Design review of a minibinder against FMN reductase NtaB

The target was FMN reductase (NADH) NtaB from Vibrionaceae, possibly a single domain of it.

Target sequence: MSKDYKNALSCFATGVAVITTRHNNVDYGLTCSSFNSVSINPALVLWSLNHGSSTKAPIVESNGYTVSILAADQADLAMKFCLGDHEQRFEGVPVVRAPSGRAIIEGAIAWFDCELHESIPAGDHDIMLGHVQKYASKTGEGLVFERSRFGVVQHLVTS

Starting binder sequence: SNIDLSKDFLEMTEEEVAEYFREEGFSEKEVKNVLQLQRSYLDSPMILFFEEEQFIEEIKKFGISDRVIDYFLENGVIDLLLGN

Modelled complex:
């Protein structure tokens, strides 16, 4: 059941995001494909965090996180934030600072600087509901994750 | 008593993992990289969606040696990490 279920979930194409926070002048970051919008007014987003993640406490203690939506050419960065400790993840990675002071991955096509609105236990994850305080986007192609592979968007042909 | 890595790896403490792999004859560098992998898995579950070949390629890039990978395969650790 687990493999068949994961295969079914993977059919849903997603963007790829790096979630960051900063606490006591230490940056934390992890890659997720569970980012989604929730509400426009108020501006709410969500993503899912494993209960055992070492990033939960820093997010809760700093009361927030920043989301970087990765560009199509950033698959190696996506993988870098899946593995290693937090210092290794940021090693050699250009960042800029959100208004909160949290890292934004340089080159991301969009970012969201969030206050933690609520952390909702849901099975083996917490839903990390965020209230967006600041955001930006730029022209560029987004990184896609679908059927367990990185990809890009090809827009449908208009006639 | 008996450790079954295919069930226990993710629940073992860092000290238990380090001791286990040292006793199995792995180098200190290999032990350090195993510990980093264990910790990273808990942070980013996106890797659960990788196919085995893709996952193996990615952990090699982060320093997991071929000897560790072979040991993981023999002891069901790769399947555990992928949630299979």
């Amino acid at each position: 059941m687990s493999k068949d279920y994961k295969n079914a979930l993977s059919c849903f194409a997603t963007g790829v995001a790096v979630i960051t926070t900063r606490h006591n002048n230490v940056d934390y970051g992890l890659t997720c494909s569970s980012f989604n919008s929730v509400s426009i007014n108020p501006a709410l987003v969500l993503w899912s965090l494993n209960h055992g993640s070492s990033t939960k406490a820093p997010i809760v203690e700093s009361n927030g996180y920043t989301v970087s939506i990765l560009a199509a050419d950033q698959a190696d960065l996506a993988m870098k934030f899946c593995l290693g400790d937090h210092e290794q993840r940021f090693e050699g990675v250009p960042v800029v600072r959100a208004p909160s002071g949290r890292a934004i991955i340089e080159g991301a096509i969009a970012w969201f600087d969030c206050e933690l609105h609520e952390s909702i236990p849901a099975g083996d994850h917490d839903i990390m509901l965020g209230h967006v305080q600041k955001y930006a986007s730029k022209t560029g192609e987004g990184l896609v994750f679908e059927r367990s592979r990185f990809g890009v968007v090809q827009h449908l042909v208009t006639s | 008593s008996n450790i079954d890595l295919s069930k226990d790896f993710l629940e073992m403490t860092e000290e238990e993992v380090a001791e286990y792999f040292r006793e199995e004859g792995f180098s200190e560098k290999e032990v350090k990289n195993v510990l980093q992998l264990q910790r990273s898995y808990l942070d980013s579950p996106m890797i659960l969606f990788f196919e085995e070949e893709q996952f193996i390629e990615e952990i090699k890039k982060f320093g997991i040696s071929d000897r560790v990978i072979d040991y993981f395969l023999e002891n069901g650790v790769i399947d555990l990490l992928l949630g299979n």

All structures here were computed, not measured, so every effect on binding is a prediction.

1. The first candidate combined L42P and E51L. Binder Leu42, in helix 2, had rested against target Gly52, while Glu51, in a loop, had no lasting target contact. The variant's predicted affinity decreased, and the starting design remained the baseline. No reliable bound structure emerged. Proline may have distorted the helix, but the two changes were not tested apart.

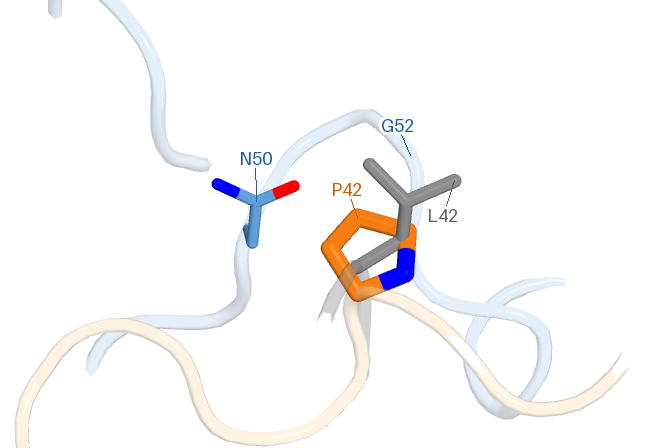
L42P beside target Asn50 and Gly52, with the old side chain in gray, the new one in orange and target residues in blue. These views use one predicted model apiece and draw its polar contacts as dashes; some don't hold up in repeat predictions, and the text doesn't count them.

2. Q36K and S40N both altered helix 2. Binder Gln36 had hydrogen-bonded to target Gln88, and Ser40 had lain against target Leu83 and Gly84, bonding to the latter's backbone. Predicted binding was a tie with the baseline, which was kept. Lys36 formed a salt bridge with target Asp85, and Asn40 hydrogen-bonded to target His86, Arg89 and the Leu83 backbone. These polar contacts may only have repaid the bonds and water they displaced.

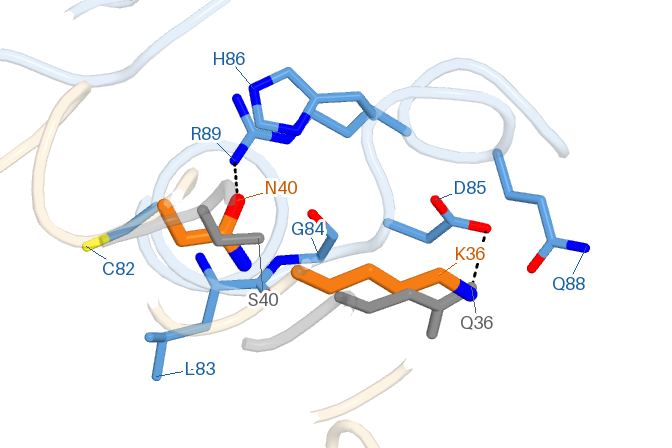
Q36K and S40N near target Leu83, Gly84, Asp85, His86, Gln88 and Arg89.

3. D43N swapped an acid for its amide in helix 2. Binder Asp43 had hydrogen-bonded to target Ser53 and Ser54 and formed a salt bridge with Arg89. The change weakened the modelled interaction and was dropped. The binder could not be placed with confidence. Since asparagine is nearly the same shape as aspartate, the missing negative charge was the likely cause.

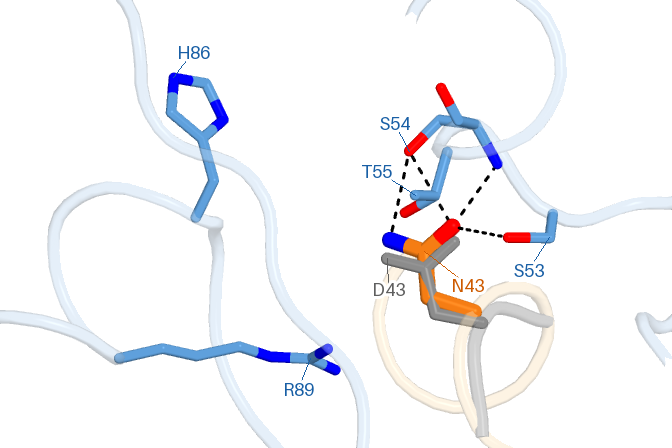
D43N among target Ser53, Ser54, His86 and Arg89.

4. M46L changed a helix 3 residue that had nestled against target Val16, Thr31, Phe145 and Phe150. Predicted affinity was maintained, and the baseline stood. Leu46 kept Thr31 and Phe145, and reached target Cys82 in place of Val16 and Phe150. This largely nonpolar patch seemed to accept either hydrophobic shape.

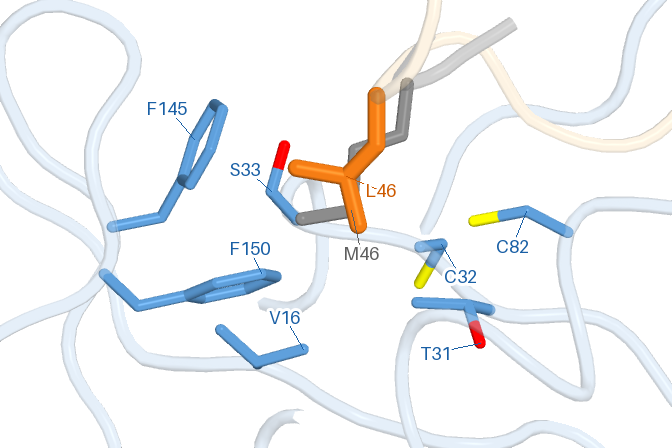
M46L with target Val16, Thr31, Cys82, Phe145 and Phe150.

5. This candidate paired L42M with D43T, replacing the binder's contact with target Gly52 and its acid facing Ser53, Ser54 and Arg89. In computed binding, the baseline held a large advantage and was retained. Modelling gave no dependable arrangement of the complex. Threonine could not supply the salt bridge, though this pairing alone could not show each change's share of the loss.

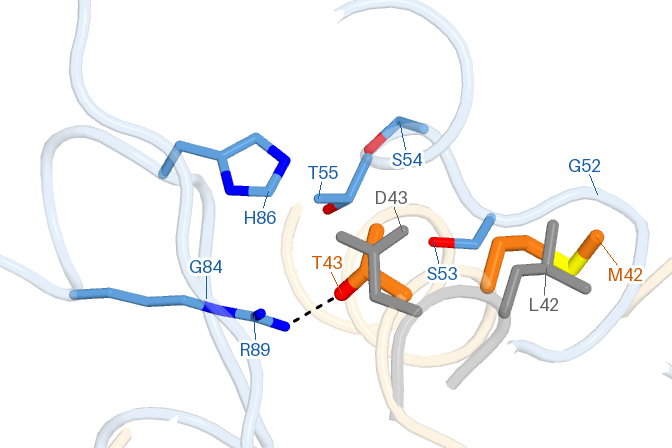
L42M and D43T near target Gly52, Ser53, Ser54 and Arg89.

6. I47V shortened a helix 3 side chain that had touched target Cys82. The predicted interaction was neither stronger nor weaker, so the change was not adopted. Val47 met both Cys82 and Leu83 of the target, suggesting that a smaller branched group covered this hydrophobic surface adequately.

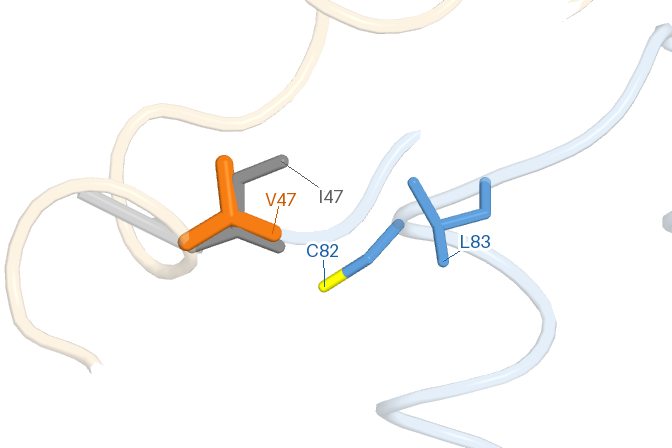
I47V against target Cys82 and Leu83.

7. L37N and F62S made two binder positions polar. Leu37, in helix 2, had only grazed target Leu83, whereas Phe62, in helix 4, had packed against it. Expected affinity fell, and both changes were discarded. Asn37 hydrogen-bonded to the backbone of target Gly84, but Ser62 scarcely reached Leu83, and binder Phe49 lost contact with target Phe145. Reduced nonpolar cover over Leu83 was a plausible cause, although neither change was isolated.

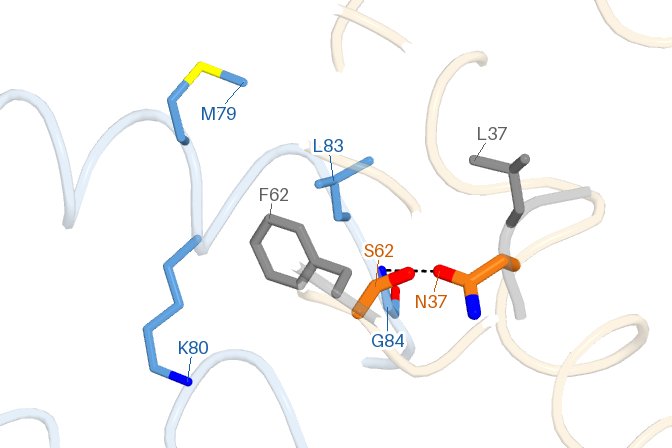
L37N and F62S near target Met79, Lys80, Leu83 and Gly84.

8. D43Y came with Q54L. Binder Asp43 had engaged target Ser53, Ser54 and Arg89, while Gln54, in helix 4, had just brushed target Ser148. The predicted binding comparison favored the baseline, which stayed. The variant's position on the target was uncertain. A bulky, neutral ring probably suited the aspartate's polar site poorly, but Q54L may also have contributed.

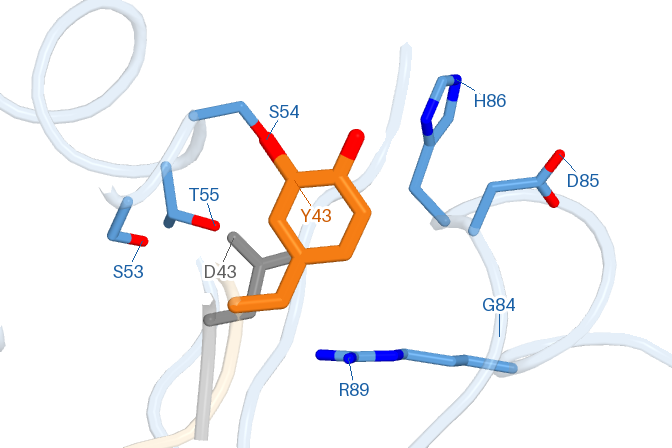
D43Y with target Ser53, Ser54, His86 and Arg89.

9. L37M and F62L replaced the binder's light and firmer contacts with target Leu83, respectively. Together they left the modelled interaction about as strong as before, and neither was kept. Met37 had no persistent target contact, while Leu62 lay against target Leu83 and Gly84. Set beside candidate 7, this suggested that position 62 needed hydrophobic bulk more than an aromatic ring.

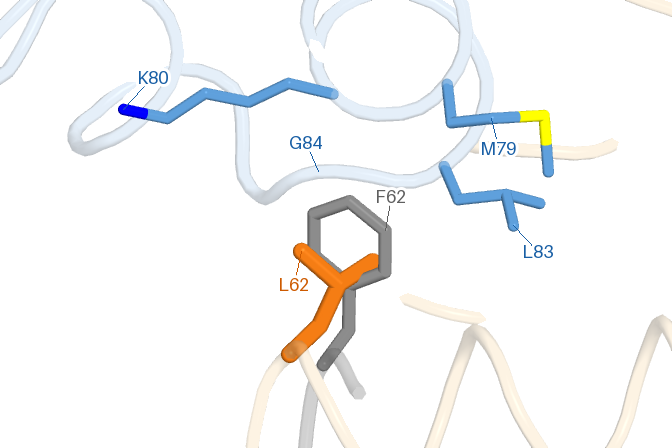
F62L facing target Met79, Lys80, Leu83 and Gly84.

10. G83W changed a loop residue near the binder's C-terminus, whose backbone had hydrogen-bonded to target Ser2. Predicted affinity dropped, and glycine was retained. There was no trustworthy bound model to inspect. Tryptophan may have crowded the target's N-terminal segment or prevented a backbone shape that glycine allowed.

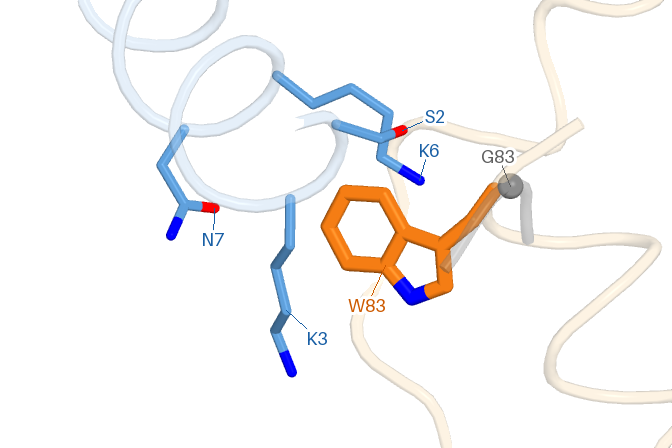
G83W laid onto the baseline's pose, near target Ser2, Lys3, Lys6 and Asn7.

11. D43T was tried alone, removing the binder carboxylate that had met target Ser53, Ser54 and Arg89. The advantage in computed binding went to the baseline, which was unchanged. Again, no binding mode was well supported. Every replacement for Asp43 had been uncharged and had fared worse, pointing to a need for the acid. The larger loss in candidate 5 suggested that L42M had added a penalty there.

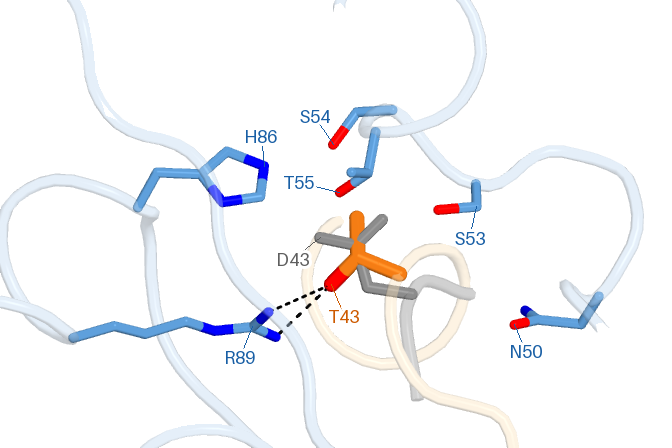
D43T near target Ser53, Ser54, His86 and Arg89.

12. E58I replaced a helix 4 glutamate that had leaned on target Met79. It made the predicted interaction no stronger or weaker and was not carried forward. Ile58 still touched Met79, and binder Leu37 settled against target Leu83. Glutamate's carbon chain had perhaps already supplied the useful nonpolar contact.

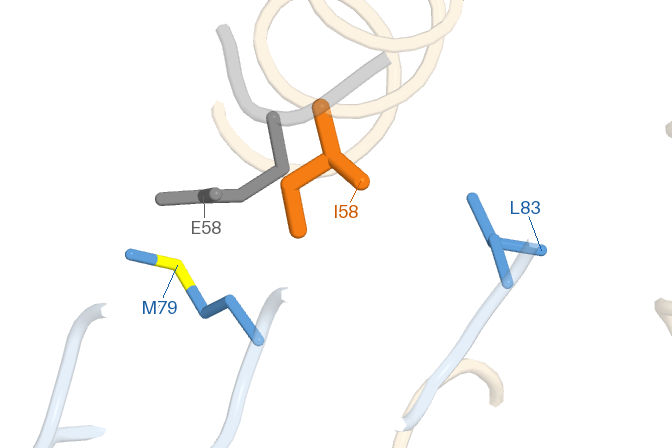
E58I beside target Met79 and Leu83.

13. This candidate carried N33Q and P45G. Binder Asn33, in helix 2, had no stable target contact, and Pro45, at the start of helix 3, had only skimmed target His125. Predicted affinity increased, and the variant became the baseline. Gln33 and Gly45 made no new contacts, so the gain had no direct explanation. Elsewhere, binder Gln36 reached target Asp85 and the Leu83 backbone, Ile47 gained Leu83, and Ser40 lost its bond to target Gly84. A small backbone adjustment was possible, but neither change could be credited alone.

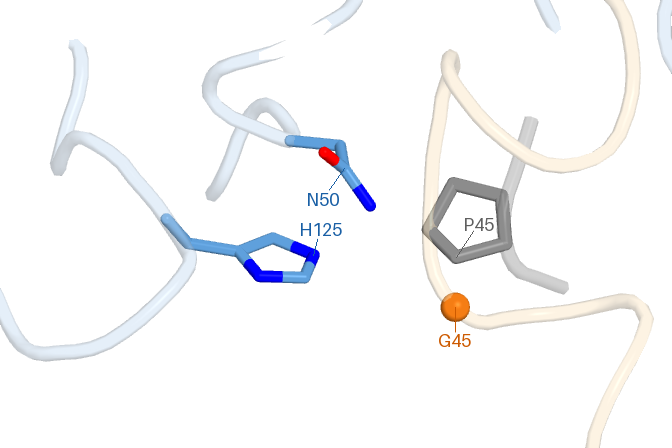
P45G near target Asn50 and His125.

14. S40A removed a helix 2 hydroxyl that, in the new baseline, had hydrogen-bonded to the backbone of target Cys82. The variant had the advantage in predicted binding and became the baseline. Ala40 packed against target Leu83, binder Arg39 met target His86, and binder Glu51 formed a salt bridge with target Lys3. A small, helix-favoring methyl group probably suited the surface beside Leu83 better than a hydroxyl that had to shed water.

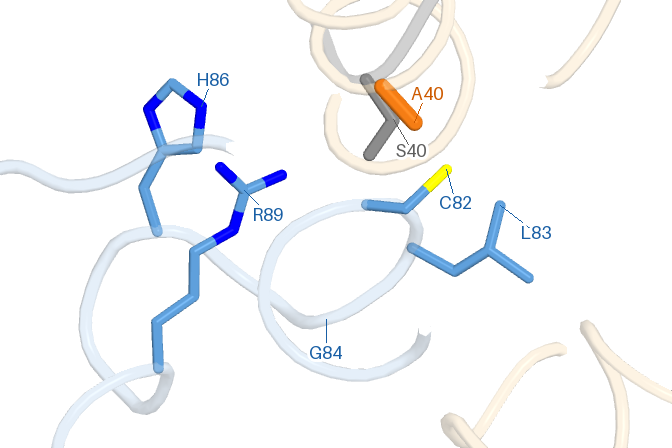
S40A with target Cys82, Leu83, Gly84 and His86.

15. F50T replaced a binder loop residue whose ring had sat against target Met79 and Phe145. The change made the modelled interaction much weaker and was rejected. The binder shifted, with Thr50 meeting target Lys3 and Lys6 instead. Binder Asp43 lost its salt bridge to target Arg89, and Ser44 its bond to the target's Thr31 backbone. The ring had apparently anchored the whole pose.

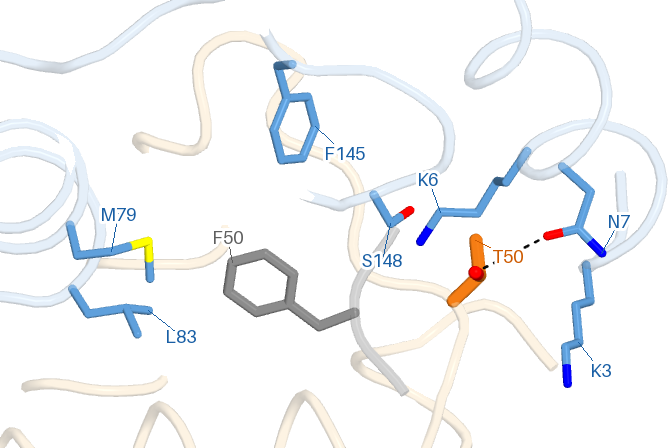
F50T near target Lys3, Lys6, Met79 and Phe145.

The best design overall was candidate 14, carrying N33Q, P45G and S40A. Its predicted binding was far better than the starting design's, and its interface was modelled with confidence.

Final binder sequence: SNIDLSKDFLEMTEEEVAEYFREEGFSEKEVKQVLQLQRAYLDSGMILFFEEEQFIEEIKKFGISDRVIDYFLENGVIDLLLGN

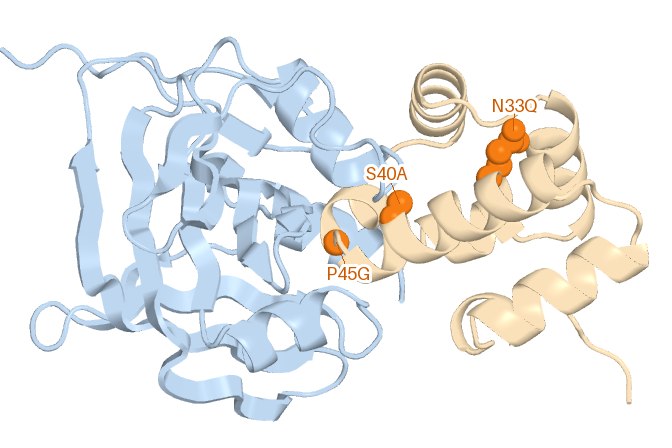
The final complex, with the target in pale blue, the binder in pale orange and side chains that differ from the start as orange spheres.

The predictions favored two anchors on the binder: an aspartate at 43, paired with target Arg89 and hydrogen-bonded to Ser53 and His86, and a phenylalanine at 50 against target Met79 and Phe145. Around target Leu83, they favored a small alanine at 40 and nonpolar side chains at 47 and 62. Leucine at 46, valine at 47 and isoleucine at 58 were tolerated without benefit, while Gln33 and Gly45 helped as a pair. Binder Phe49, against target Lys6, Leu9 and Phe145, and the Ser44 bond to target Thr31 also supported the final model, though neither position was varied. The predictions argued against neutralizing Asp43, putting a small polar residue at 50 or placing tryptophan at 83. Less certainly, because the changes came in pairs, they also disfavored replacing Leu42 or making positions 37 and 62 polar.